Interviewer: Which surface of the target does this minibinder cover?

Designer: A helical face of a THUMP domain-containing protein from Bacillota, along with neighbouring loops. Every structure and binding effect we discuss is a model prediction, and none is an experimental finding.

Interviewer: The target sequence is MSELQLIATSAFGIESVVARELKWLGYGDQQVENGKVTFAGDEEAICRANIWLRTADRVLVKMGEFDALTFDELFEGTKALPWDEWLPEDAEFPVNGKSVDSKLASVPDCQAIVKKAIVEKMKQRYKRQWFEESGPLYRIEVSLLKDRATLAIDTSP

The starting binder is RRKITLLDILRFVNRVMYLFPGSSEFSELRERAEEFLENGDDEEDEEEAEEILEEILEKMRKAVKSKPSKFIRRLFEALAELYEEAKEERRRR

Structure prediction before any mutation:
Amino acid sequence: MSELQLIATSAFGIESVVARELKWLGYGDQQVENGKVTFAGDEEAICRANIWLRTADRVLVKMGEFDALTFDELFEGTKALPWDEWLPEDAEFPVNGKSVDSKLASVPDCQAIVKKAIVEKMKQRYKRQWFEESGPLYRIEVSLLKDRATLAIDTSP
Amino acid sequence: RRKITLLDILRFVNRVMYLFPGSSEFSELRERAEEFLENGDDEEDEEEAEEILEEILEKMRKAVKSKPSKFIRRLFEALAELYEEAKEERRRR
Repeated sequence: MSELQLIATSAFGIESVVARELKWLGYGDQQVENGKVTFAGDEEAICRANIWLRTADRVLVKMGEFDALTFDELFEGTKALPWDEWLPEDAEFPVNGKSVDSKLASVPDCQAIVKKAIVEKMKQRYKRQWFEESGPLYRIEVSLLKDRATLAIDTSP
Repeated sequence: RRKITLLDILRFVNRVMYLFPGSSEFSELRERAEEFLENGDDEEDEEEAEEILEEILEKMRKAVKSKPSKFIRRLFEALAELYEEAKEERRRR
């Protein structure tokens, strides 16, 4: 049974309220951090969290996390994730990023490397040289904190 | 309070149509859902919400079949299960 790691983001200072709401929904396997609560769930949890959470800003699906001290590490770590299982062939996937206390400090460069890695992964699945990105919208988030990269897909409209 | 209504599902589905292949083809259904949500009444609203949801979910089902991904297929399955759950809860009331 596939279990996802989900992230409910919140304003600073109200993470415990989000965690309590998630517990009420039945999602007690959580990790509370500044600005987010990570919890385990499946696709029904994505739906229920988006419908019921009052205090969360966004609900993301965590694709993975890994150490990234160089752009090569960011590229390879991103490419290893199963983007082809998540993104339809015609998906538009803009990348938004942030970097805090990390050697990879250039947000535009991190965004470009992540985009390139996703494209390379999609090429392996679909045997294409180029992707139109004319279809459904999948917002990708890359976050670097103390040299650790977290990749996620935003499921919140 | 903890029970999901057809209206809850319609609001969510209307917001996440963008994740489904062929989302540009949903524009008429999106507009119909938006107009309905702006003007609705609880009892008659759920009957019309069910009609709108049936059309949206059928279109989503076809989109998933034509351009499948593991995620979008599983998301659709979860939505369909929640929809059936909400219909059963409505029958009890």

How do they meet?

Designer: The binder's first helix lies against target Cys47, Asn50 and Ile51 and reaches the loop carrying Leu137 and Tyr138. Its fourth helix runs past target Glu43 and Glu44, with binder Phe71 nestled among Glu43, Ile46, Trp86 and Tyr138.

Interviewer: What does the first step, K3R/F20Y/F71L, do to predicted affinity?

Designer: It lowers it sharply. Binder positions 3 and 20 only graze the target, before and after. Leu71 keeps target Trp86 and Tyr138 but loses Glu43, Ile46 and a backbone hydrogen bond to Glu85. The smaller side chain may underfill the site, though the mutations share the blame. The starting design remains the current lead.

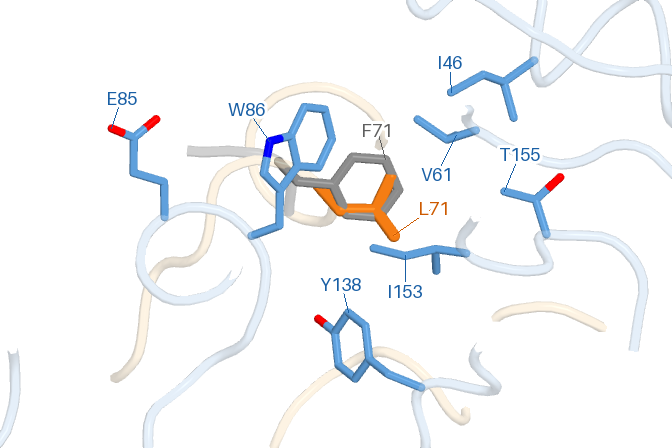
F71L near target Ile46, Trp86 and Tyr138, with the old side chain gray, the new one orange and target residues blue. Dashes in these pictures mark polar contacts in a single prediction; the text counts only contacts that most of the models share.

Interviewer: Tell me plainly whether E81K helps or harms predicted binding.

Designer: It helps. Binder Glu81, on the fourth helix, sits near the like charge of target Glu44. Lysine rests against that glutamate and forms a salt bridge. Turning repulsion into attraction probably explains the gain, and this becomes the current lead.

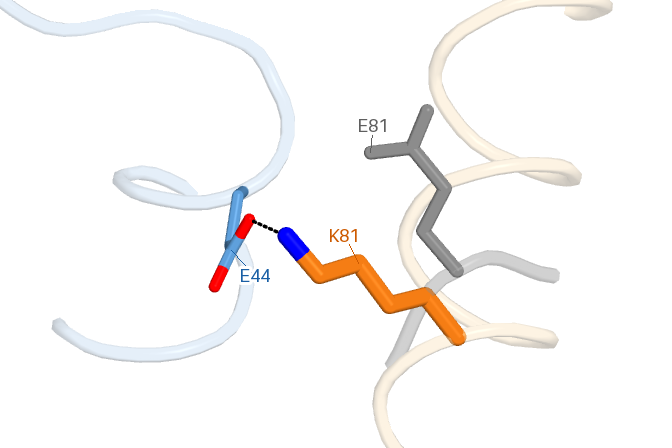
E81K beside target Glu44.

Interviewer: Would N14M be a step backward?

Designer: No, the prediction is more like standing still. Neither asparagine nor methionine at this first-helix position makes lasting contact with the target. The mutation is not kept.

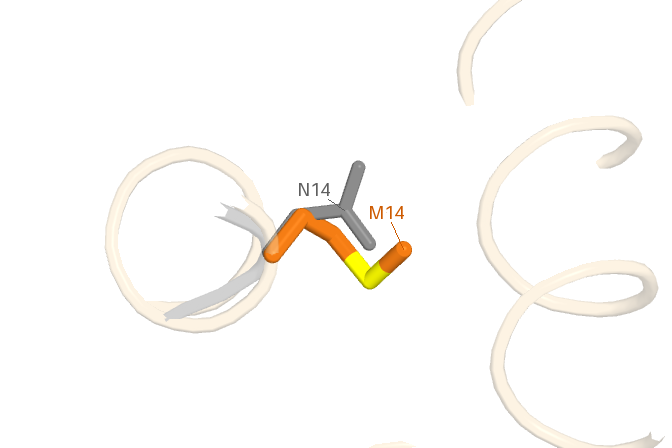
N14M, with no target residue close enough to be drawn.

Interviewer: True or false: F71Y/E85D makes it a weaker binder.

Designer: True, it is predicted to be much weaker. Binder Tyr71 touches target Trp86 and Tyr138 but gives up Glu43 and Ile46, perhaps because its hydroxyl needs extra room. On the same helix, the shorter Asp85 loses the salt bridge that binder Glu85 makes to target Arg48 in the current lead. Either could matter, and both are dropped.

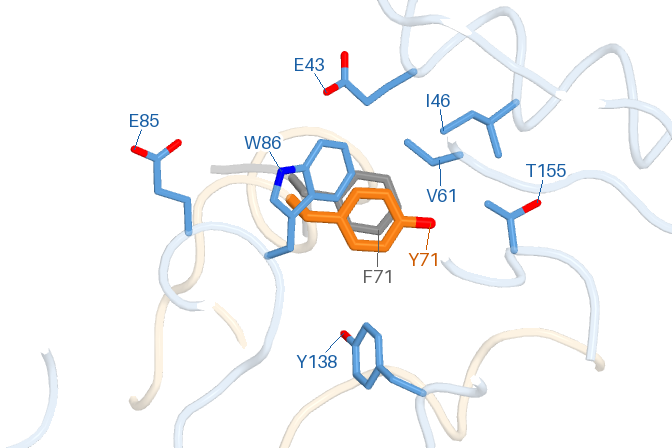
F71Y among target Glu43, Ile46, Trp86 and Tyr138.

Interviewer: What does F71R do to affinity?

Designer: Nothing meaningful; computed affinity holds steady. Binder Arg71 loses target Ile46 but lies along Leu4 and Trp86 and forms salt bridges with Glu43 and Glu85. Meanwhile binder Arg74 loses its own bridge to Glu43, so gains and losses may cancel. The site evidently tolerates a positive charge, but the current lead stays.

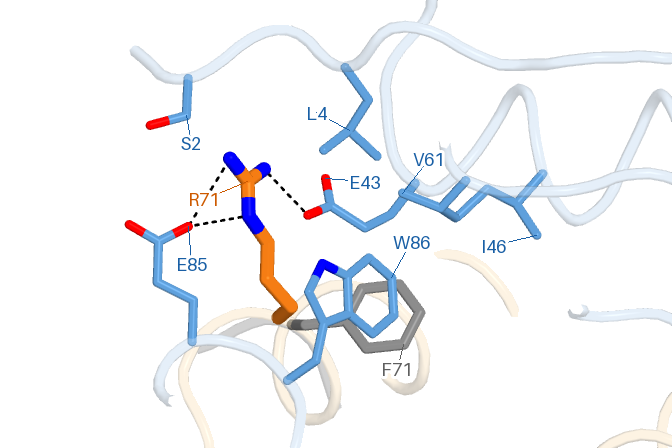
F71R with target Leu4, Glu43, Glu85 and Trp86.

Interviewer: Does V16A/F71L/I72M help or harm?

Designer: It harms predicted binding badly. Binder Leu71 again lets go of target Glu43 and Ile46. Next door, Met72 meets target Pro88 where isoleucine meets Tyr138, while position 16 on the first helix stays marginal. Leucine at 71 is a recurring suspect, though not isolated. None is kept.

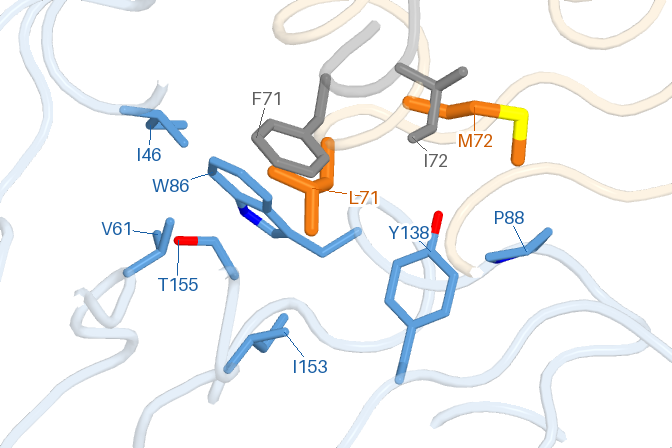
F71L and I72M near target Ile46, Trp86, Pro88 and Tyr138.

Interviewer: Would I9F/F20R/L75V set the design back?

Designer: Yes, modelled binding worsens greatly. Binder position 9 stays clear of the target, Arg20 skims target Gly135 and Pro136, and Val75 leans on Glu43, which leucine only brushes. The binder shifts, and its Leu19 loses both packing and a backbone hydrogen bond with target Tyr138. Altered packing inside the binder could be responsible. All are discarded.

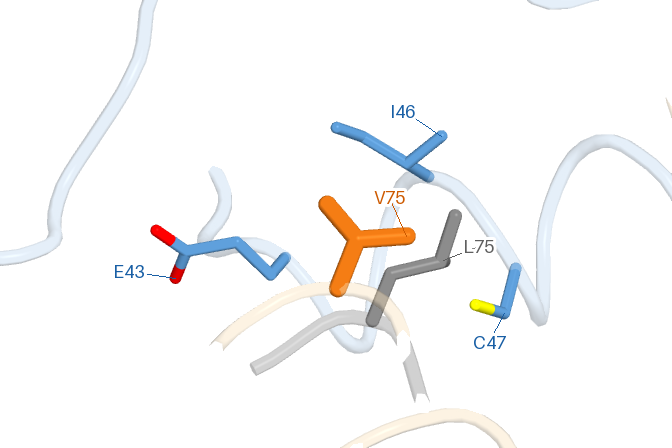
L75V near target Glu43, Ile46 and Cys47.

Interviewer: True or false: L19A weakens binding.

Designer: True, according to the prediction. Binder Leu19, at the end of the first helix, both hydrogen-bonds through its backbone to target Tyr138 and rests against it. Alanine keeps the bond but loses the packing, which suggests that the side chain's nonpolar reach matters. Leucine stays.

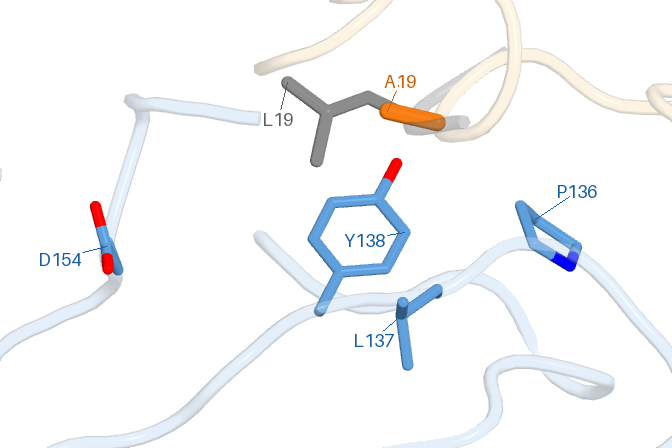
L19A beside target Pro136, Leu137 and Tyr138.

Interviewer: What does L75N/K81D do to affinity?

Designer: It lowers predicted affinity steeply, and no reliable bound arrangement emerges, so I can't describe new contacts. Aspartate at binder position 81 presumably restores the repulsion with target Glu44. Asparagine replaces a leucine lying lightly against target Glu43 and Cys47, and may unsettle the fourth helix. Neither goes forward.

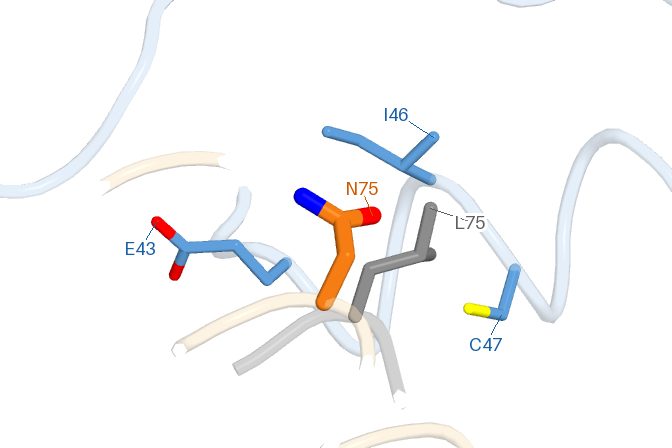
L75N with target Glu43, Ile46 and Cys47.

Interviewer: Plainly, does L79P help or harm?

Designer: It does severe harm in the model. Proline still touches target Cys47, as leucine does, but it lacks the backbone hydrogen a helix needs and probably distorts the fourth helix. Binder Phe71 loses target Glu43 and Ile46, and binder Tyr18 loses its backbone bond to Leu137. We keep leucine.

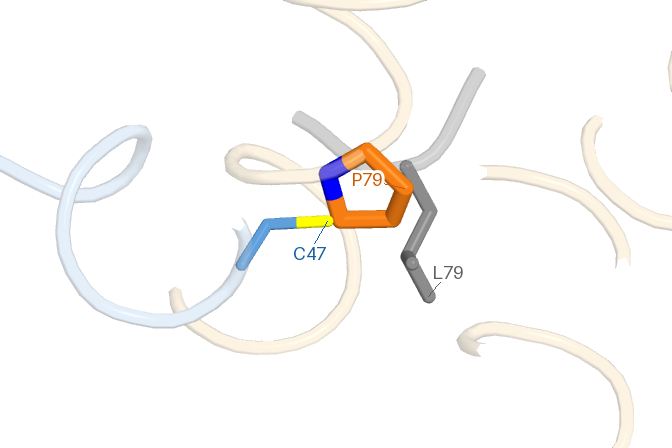
L79P against target Cys47.

Interviewer: Would F20Y alone be a step backward?

Designer: Yes, predicted binding worsens. Either ring in this binder loop just brushes target Pro136. Binder Arg74 loses its salt bridge to target Glu43, but the contacts don't explain why an added hydroxyl would cause that. It is not kept, and it may also have contributed to the first step's decline.

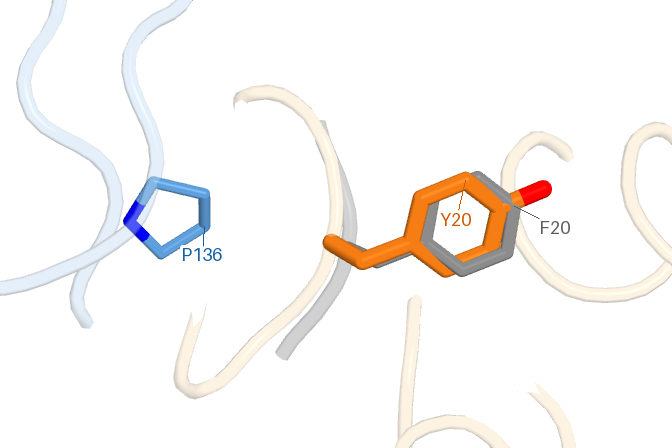
F20Y next to target Pro136.

Interviewer: True or false: R1P/L19M makes it a weaker binder.

Designer: False, it is predicted to be stronger. Binder Arg1 hardly reaches target Trp24, whereas proline settles against Trp24, Leu25 and Trp52, a nonpolar patch suited to its ring. Binder Arg2 gains a backbone hydrogen bond to Trp52. Met19 preserves leucine's packing and backbone bond with target Tyr138. The visible gains are mostly at the N-terminus, but neither mutation is isolated. Both enter the current lead.

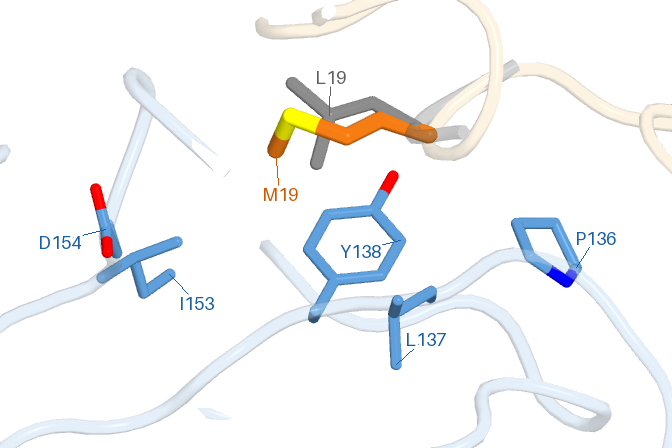
L19M beside target Leu137, Tyr138 and Ile153.

Interviewer: What does I9V/F12E/F71H do to affinity?

Designer: It raises predicted affinity. Binder Glu12 keeps phenylalanine's contacts with target Cys47, Asn50 and Ile51 and adds a hydrogen bond to Asn50. His71 gives up target Ile46 and Val61 but hydrogen-bonds to Glu43 and Trp86, still resting against the latter. Val9 loses a faint touch on target Ile51. Both sites seem to welcome polar groups that also pack, though credit is shared. This is now the current lead.

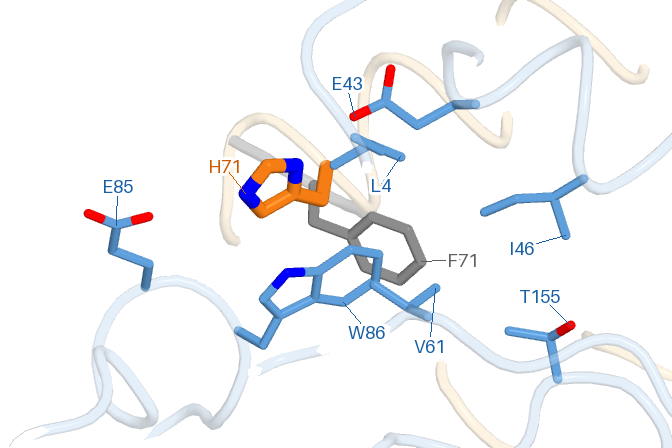
F71H among target Glu43, Ile46, Val61 and Trp86.

Interviewer: Tell me whether R2M/H71E helps or harms.

Designer: It harms, by the prediction. Binder Glu71 loses histidine's hydrogen bonds to target Glu43 and Trp86 and puts a negative charge near Glu43 and Glu85. Met2 touches target Trp24, abandoning arginine's hydrogen bonds to Ile51 and Trp52, and binder Pro1 leaves Leu25 and Trp52. Both changes look costly, and neither is kept.

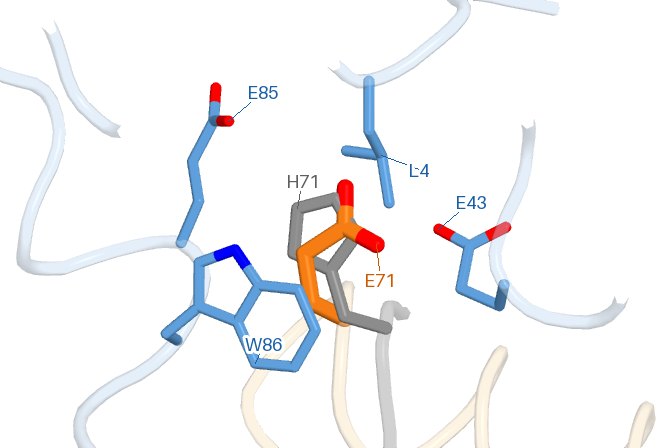
H71E near target Glu43, Glu85 and Trp86.

Interviewer: Would R15I/K70R be a step backward?

Designer: No, expected binding hardly moves. On the binder's first helix, Ile15 keeps target Ser156 and trades Asn50 for Pro157. Binder Arg70 forms a salt bridge with target Glu85, where lysine has no stable partner, while binder Leu82 loses Cys47. These may offset each other, and the current lead is unchanged.

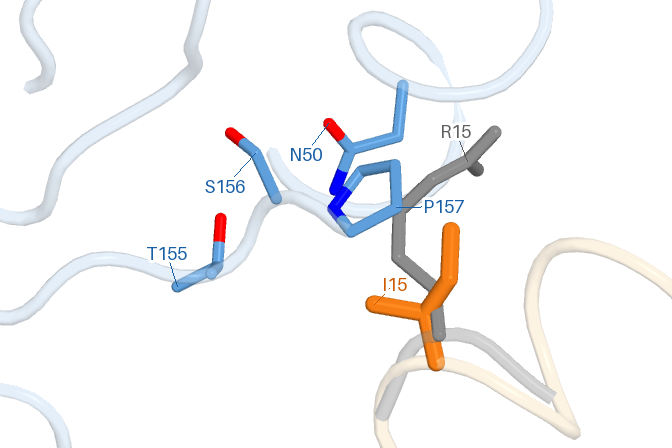
R15I with target Asn50, Ser156 and Pro157.

Interviewer: True or false: D8E/D45S/S69P weakens the binder's hold.

Designer: True, the modelled hold is weaker. Binder Glu8 keeps target Ile51 and adds a hydrogen bond to Trp52. Pro69, in a binder loop, lies along target Glu85 through Pro88, a stretch serine scarcely reaches. Position 45 stays off the interface. However, binder Pro1 loses target Leu25 and Trp52, and Arg2 loses its bond to Ile51, which may outweigh the additions. These mutations are left out.

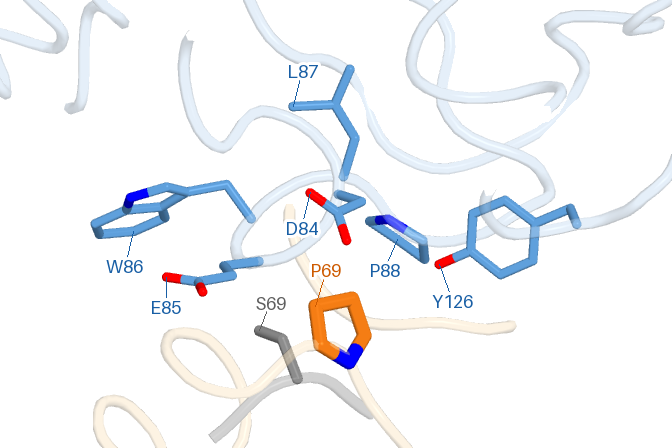
S69P along target Glu85, Trp86, Leu87 and Pro88.

Interviewer: Which design is best overall?

Designer: The one carrying R1P/I9V/F12E/L19M/F71H/E81K. It is predicted to bind far better than the start, with a confidently modelled interface.

Its sequence is PRKITLLDVLREVNRVMYMFPGSSEFSELRERAEEFLENGDDEEDEEEAEEILEEILEKMRKAVKSKPSKHIRRLFEALAKLYEEAKEERRRR

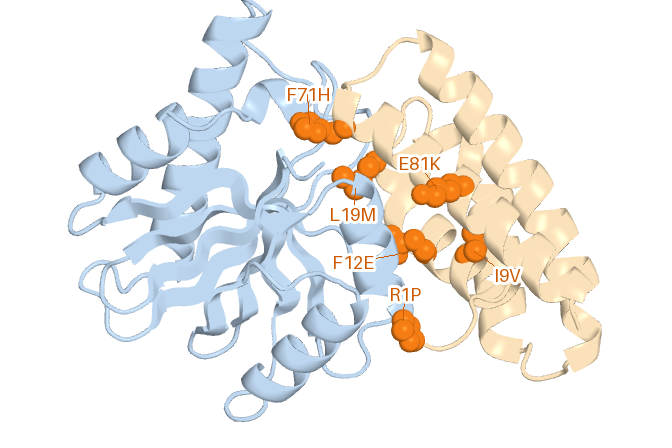
The whole final complex, with the target pale blue, the binder pale orange and side chains that differ from the start as orange spheres.

Interviewer: So what does this target want from a binder?

Designer: The predictions favor a positive side chain at binder position 81, facing target Glu44, and a long nonpolar one at 19, against Tyr138. At 71 they favor a residue that engages both Glu43 and Trp86, as histidine, phenylalanine and arginine do. With less certainty, since these arrive in combinations, they favor Pro1 and Arg2 around target Trp52, and a residue at 12 that packs while hydrogen-bonding to Asn50. The best design also keeps the backbone bonds from its first helix to target Leu137 and Tyr138, and leucines at 79 and 82 over Cys47.

They argue against acidic residues facing the target's glutamates, proline within the fourth helix, alanine at 19 and tyrosine at 20. Designs with leucine or tyrosine at 71, or with Leu75 replaced, also fare poorly, though always alongside other mutations. New contacts elsewhere appear to be a poor trade if they loosen the N-terminus.